The target is a DUF1566 domain-containing protein from Trinickia soli.

Target sequence: MKQIPPLAEGEIYLGGFVNANGDVSHTILLPGDNDAATWQEQVDWAKSIGGDLPTRAELVIAYEQHRDQFQQTAYWSNTPDTDSGYSGWAWYQDFYYGRQGSHPQGYRFRARAVRRLSI

Starting binder, a nanobody (both chains are numbered sequentially): QVQLQESGGGLVQAGGSLRLSCATSTHVLSTYSMAWFRQAPGKEREFVAVLYSDTGGADYANSVKNRFTISRDNAKNTVYLQMNSLKPEDTAVYYCAAYKLDLRSNTGGPQFNWGQGTQVTVSS

Every structure and binding effect described here is computed, and none has been measured.

Problem: Is the binder with Y99D and L101I predicted to be poorer than the starting design?

Solution: Yes, far poorer. In the starting binder's CDR3, Tyr99 packs against and hydrogen-bonds to target His103, while Leu101 rests on target Phe109. The variant has no reliable pose. A short, charged aspartate probably cannot replace the ring, but the two changes cannot be judged separately. The starting sequence remains the working design.

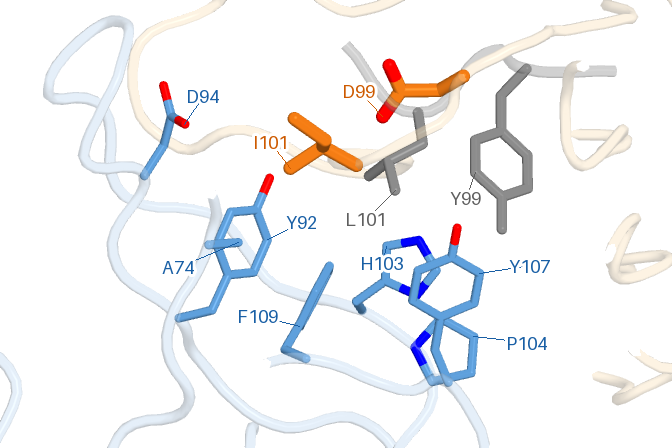
Y99D and L101I near target His103 and Phe109, with old side chains gray, new ones orange and target residues blue. These views use one predicted model apiece and draw its polar contacts as dashes; the text follows the consensus of the predictions, so the two can differ.

Problem: Is D59R tolerated without loss of predicted affinity?

Solution: No, the predicted loss is large, and the change is dropped. Binder Asp59, in CDR2, hydrogen-bonds to the backbone of target Gly106. With arginine, the complex cannot be placed with confidence. This site probably suits a short hydrogen-bond acceptor, whereas arginine is a long, positive donor.

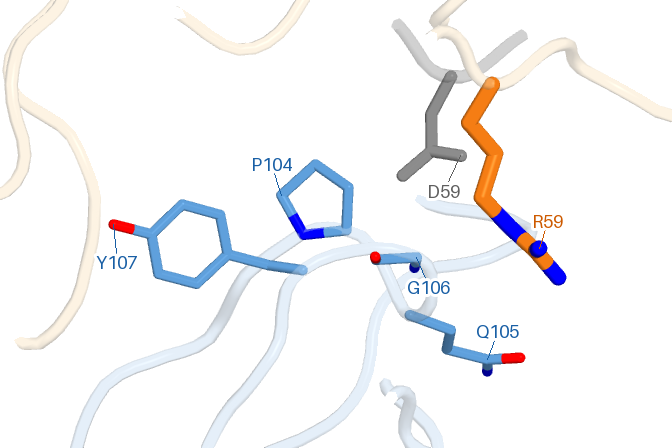
D59R with target residues Pro104 through Tyr107.

Problem: Is a colleague right to expect poorer binding from Y52Q with F112W?

Solution: Yes, predicted binding is much poorer. Binder Tyr52, in CDR2, lies against target His103 and Tyr107, and binder Phe112, in CDR3, against target Trp89. No dependable pose emerges once one ring is removed and the other enlarged. Either change could disturb this aromatic packing, and neither is kept.

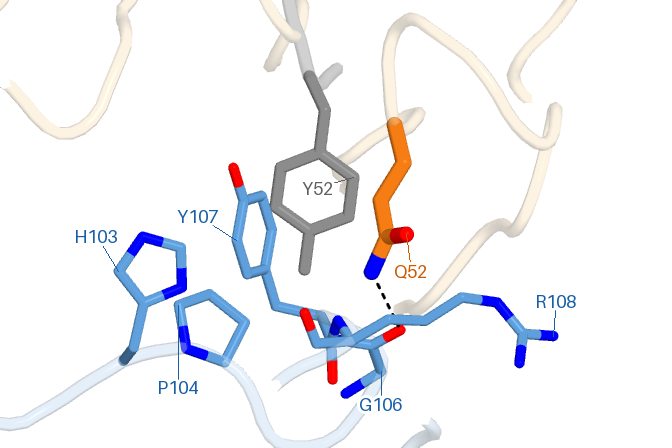
Y52Q near target His103, Pro104 and Tyr107.

Problem: How does T107I affect recognition of the target?

Solution: Predicted recognition improves. Binder Thr107, in CDR3, has no steady contact, but isoleucine packs against target Arg99, whose long carbon stem can suit a nonpolar partner. Binder Leu103 also gains contact with target Tyr92, and binder Gly108 forms backbone hydrogen bonds with target Gln100 and Ser102. Isoleucine may help the loop settle along this target strand. T107I joins the working design.

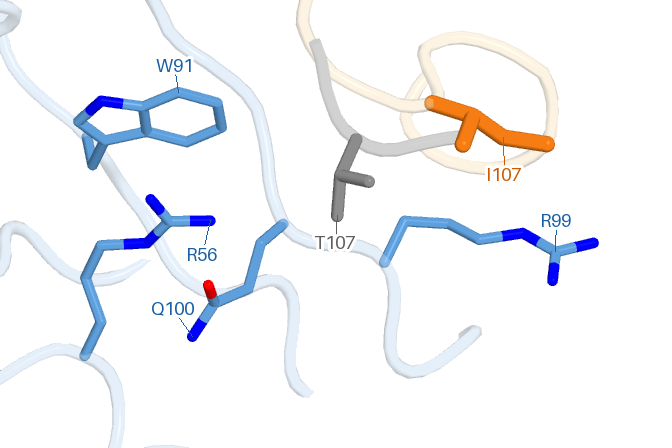
T107I near target Trp91, Arg99 and Gln100.

Problem: Are D54W and G108Y together bad news for binding?

Solution: Yes, the prediction is far worse, so both are discarded. In CDR2, binder Trp54 keeps the hydrogen bond and packing that aspartate has with target Tyr107. Binder Tyr108, however, only grazes target Arg99 and Gln100, without glycine's backbone bonds, and binder Arg104 loses its bond to Arg99. Bulk at 108 may push the loop off the strand, though this step does not isolate it.

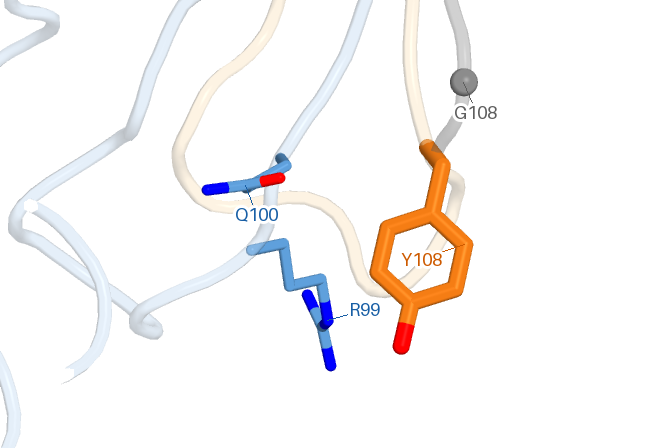
G108Y near target Arg99 and Gln100, with the old binder laid onto the new pose.

Problem: Does L101P with N106D weaken the interaction?

Solution: Yes, greatly, according to the prediction. In the working design, binder Leu101 packs against target Tyr107 and Phe109, while binder Asn106 just brushes target Tyr92, Arg99 and Gln100. The variant yields no trustworthy pose and is set aside. Proline could distort CDR3 and remove useful packing, but the new charge may also contribute.

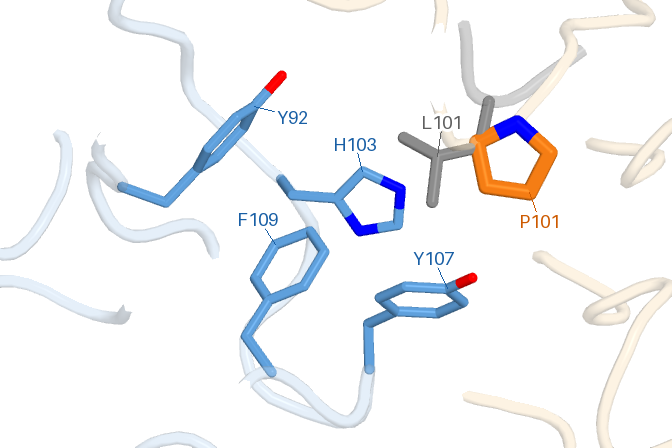
L101P near target Tyr92, His103, Tyr107 and Phe109.

Problem: Is the Y99F variant expected to bind more poorly than the working design?

Solution: Yes, far more poorly. Binder Phe99 still packs against target His103 but lacks the hydroxyl to hydrogen-bond with it. The backbone bond from binder Gly108 to target Ser102 also disappears. Since only the hydroxyl is removed, its bond seems important for positioning CDR3. Tyrosine stays.

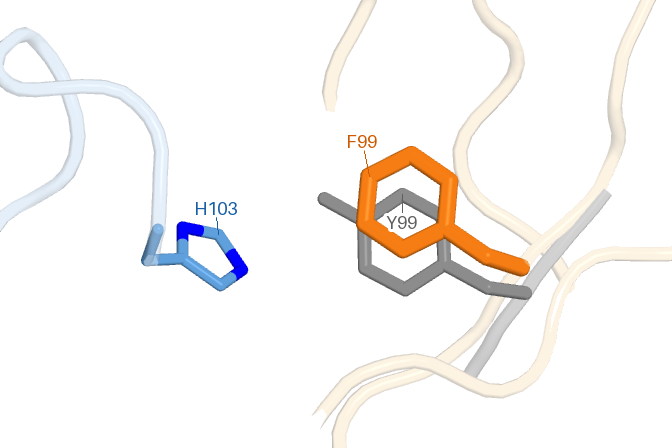
Y99F beside target His103.

Problem: Can the binder take Y52F and N106T without losing affinity?

Solution: Yes, predicted affinity is about unchanged. Binder Phe52 keeps target His103 and Tyr107 and adds Pro104 and Gly106, while binder Thr106 remains marginal, skimming target Arg99. Binder Leu101 and Leu103 gain packing, but Arg104 and Ile107 lose contacts with target Arg99, and Gly108 its bond to target Gln100. Gains and losses may cancel, and the working design is unchanged.

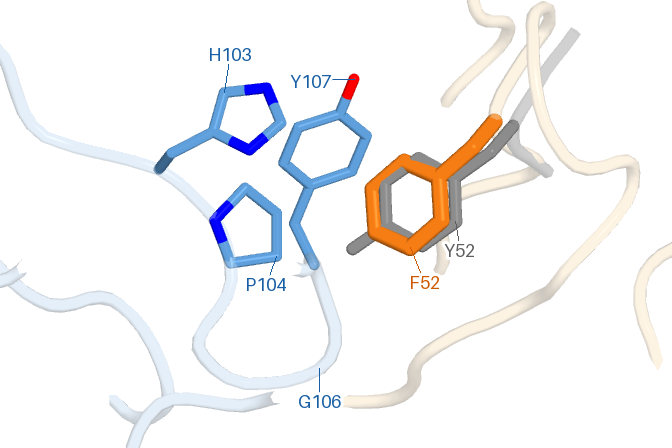
Y52F near target His103, Pro104, Gly106 and Tyr107.

Problem: A colleague thinks G109R makes binding poorer. Does the prediction agree?

Solution: No, predicted binding is stronger. Binder Gly109, in CDR3, hardly reaches target Gly101 and Ser102. Arginine extends to an acidic target loop, forming salt bridges with Asp81 and Asp83 and packing against Asp83 and Tyr86. Binder Phe112 also gains contact with Tyr86. The charge pairing probably outweighs the new closeness of binder Glu44 to the like-charged target Asp83. G109R is carried forward.

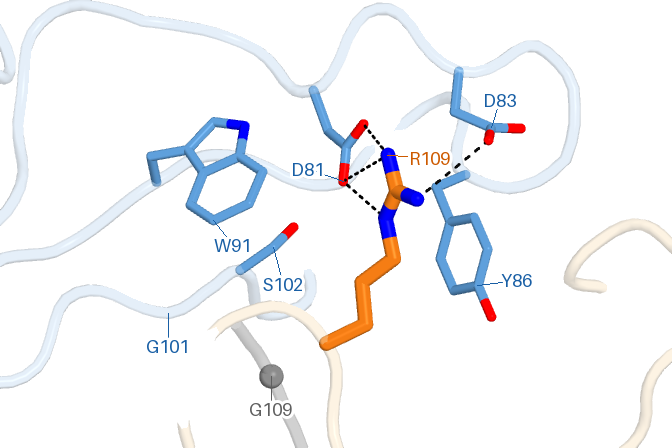
G109R near target Asp81, Asp83 and Tyr86.

Problem: What do Y52V and F112D do to recognition?

Solution: Predicted recognition suffers badly. Binder Tyr52 now covers target His103, Pro104 and Tyr107 and bonds to the backbone of Tyr107, whereas valine keeps only the packing on Tyr107. Binder Phe112 packs against target Tyr86 and Trp89, but aspartate finds no lasting partner. Both changes strip a ring from an aromatic patch, so either may be responsible. Both are dropped.

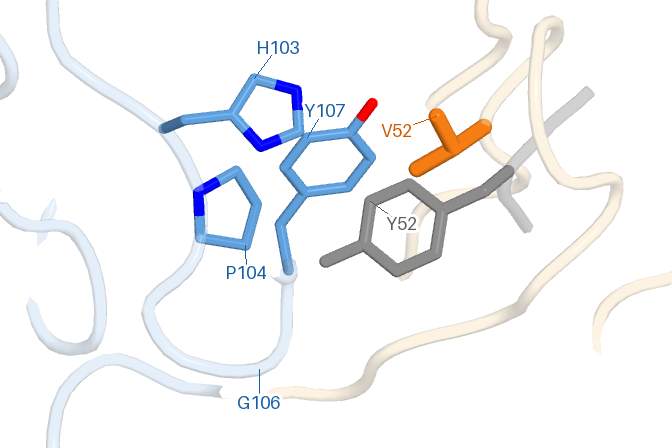
Y52V near target His103, Pro104 and Tyr107.

Problem: Is R109G with Q111T bad news for the binder?

Solution: Yes, predicted binding falls sharply. Returning binder position 109 to glycine removes the salt bridges to target Asp81 and Asp83 and the packing on Tyr86. Binder position 111 has no steady contact as either glutamine or threonine. Given arginine's earlier benefit on its own, its removal is the likelier cause, although Q111T may add to the loss. The working design keeps Arg109 and Gln111.

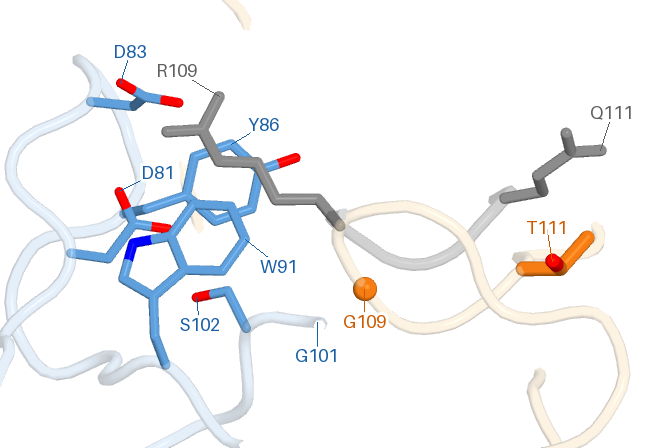
R109G and Q111T, shown with target Asp81, Asp83 and Tyr86.

Problem: Do Y99N and P110L weaken the interaction with the target?

Solution: Yes, the modelled interaction is much weaker, and neither is kept. Binder Asn99 loses tyrosine's hold on target His103, and binder Leu110 loses proline's packing on target Trp89. Binder Leu101 also leaves target Tyr107 and Phe109. Asparagine can hydrogen-bond but is probably too short here, and replacing proline may loosen CDR3. Their shares of the loss are unknown.

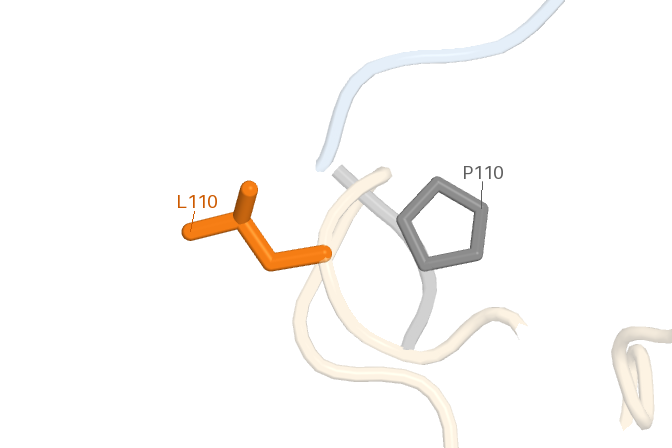
P110L, with the old binder laid onto the new pose and no target residue close enough to be drawn.

Problem: Is the variant with S33N and Y52F a poorer binder than the working design?

Solution: No, it is predicted to be a better one. In CDR1, binder Ser33 has no steady contact, and asparagine only brushes target His103. Binder Phe52 gives up tyrosine's bond to the backbone of target Tyr107 but packs across His103, Pro104, Gly106 and Tyr107. Binder Asp59 gains contact with Pro104. A closer fit is plausible, yet Y52F gave no gain alongside N106T, so neither change can be credited alone. Both enter the working design.

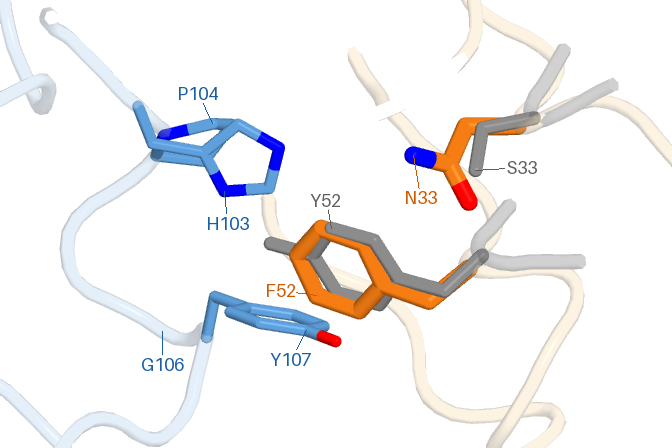
S33N and Y52F near target His103, Pro104, Gly106 and Tyr107.

Problem: Are F52L and F112M tolerated without loss of affinity?

Solution: No, predicted affinity drops. Of phenylalanine's target partners, binder Leu52 retains only Tyr107. Binder Met112 keeps target Trp89 but loses Tyr86. Both replacements are nonpolar, which suggests that the breadth of a flat ring matters at one or both sites. The phenylalanines stay.

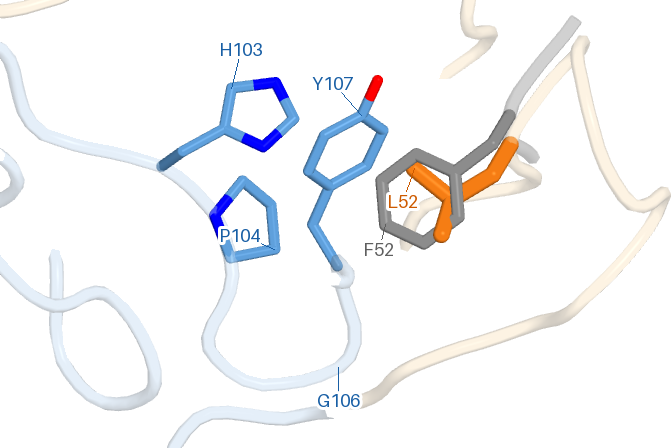
F52L near target His103, Pro104, Gly106 and Tyr107.

Problem: Is it true, as a colleague suspects, that L103H binds more poorly?

Solution: No, predicted binding is comparable. Binder Leu103, in CDR3, packs against target Ala74, Tyr92 and Asp94. Histidine preserves those contacts, adds target Thr73 and hydrogen-bonds to Asp94, while binder Leu101 loses target Tyr92. This partly polar patch seems to accept either side chain, perhaps because the new bond only repays the cost of shedding water. The working design retains leucine.

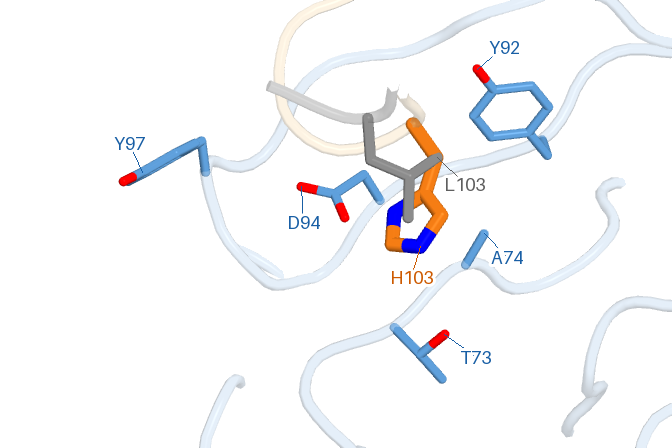
L103H near target Thr73, Ala74, Tyr92 and Asp94.

Problem: What effect does P110Y have on recognition?

Solution: Predicted recognition suffers. Like proline, binder Tyr110 packs against target Trp89, and it adds packing and hydrogen bonds with target His103 and Ser102, the latter through the target's backbone. However, binder Tyr99 loses its bond to His103, Phe52 its packing on His103, and Phe112 its contact with target Tyr86. The new ring appears to displace more valuable interactions than it supplies, so proline stays.

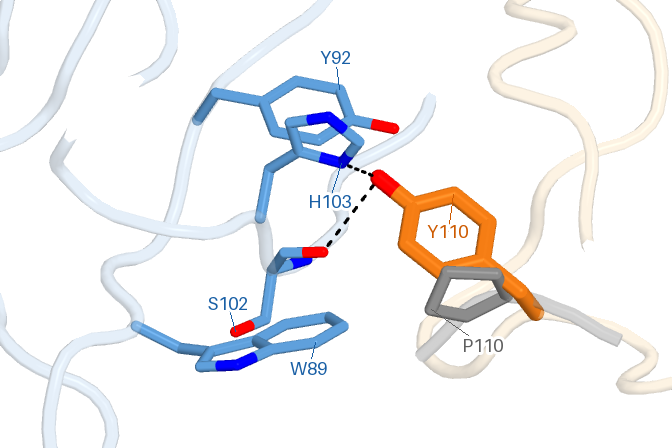
P110Y near target Trp89, Ser102 and His103.

The best design overall carries S33N, Y52F, T107I and G109R. It is predicted to bind far better than the starting design, with a confidently modelled interface.

Final sequence: QVQLQESGGGLVQAGGSLRLSCATSTHVLSTYNMAWFRQAPGKEREFVAVLFSDTGGADYANSVKNRFTISRDNAKNTVYLQMNSLKPEDTAVYYCAAYKLDLRSNIGRPQFNWGQGTQVTVSS

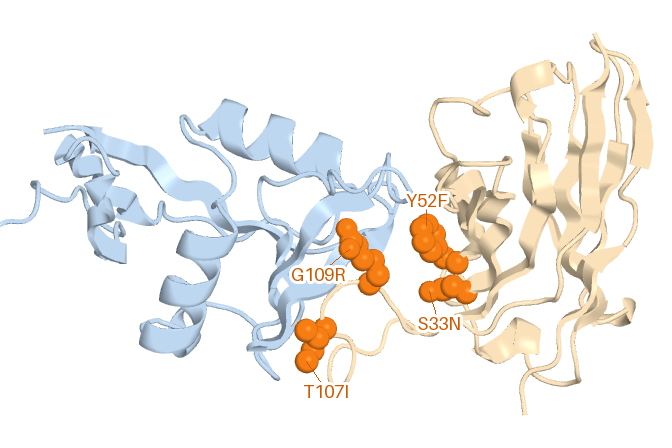
The whole final complex, with the target pale blue, the binder pale orange and side chains that differ from the start as orange spheres.

Around target His103 through Tyr107, the predictions favor tyrosine at binder position 99, with its hydroxyl bonded to His103, an aromatic ring at 52, and aspartate at 59 for the backbone of Gly106. Binder Leu101 adds nonpolar packing against target Tyr92, His103, Tyr107 and Phe109, and binder position 103 accepts leucine or histidine.

Along the target strand from Arg99 to Ser102, they favor isoleucine at binder position 107 and, less certainly, glycine at 108 for close backbone pairing. Target Asp81 and Asp83 call for a long, positive side chain, arginine, at 109. Target Tyr86 and Trp89 suit binder Phe112, with Pro110 against Trp89, and also meet the untested framework residues Phe37 and Phe47.

The predictions argue against removing the hydroxyl at 99, putting arginine at 59, replacing the rings at 52 and 112 together, and adding bulk at 108 or 110. Extra contacts are not favored when they come at the expense of the existing hold on target His103.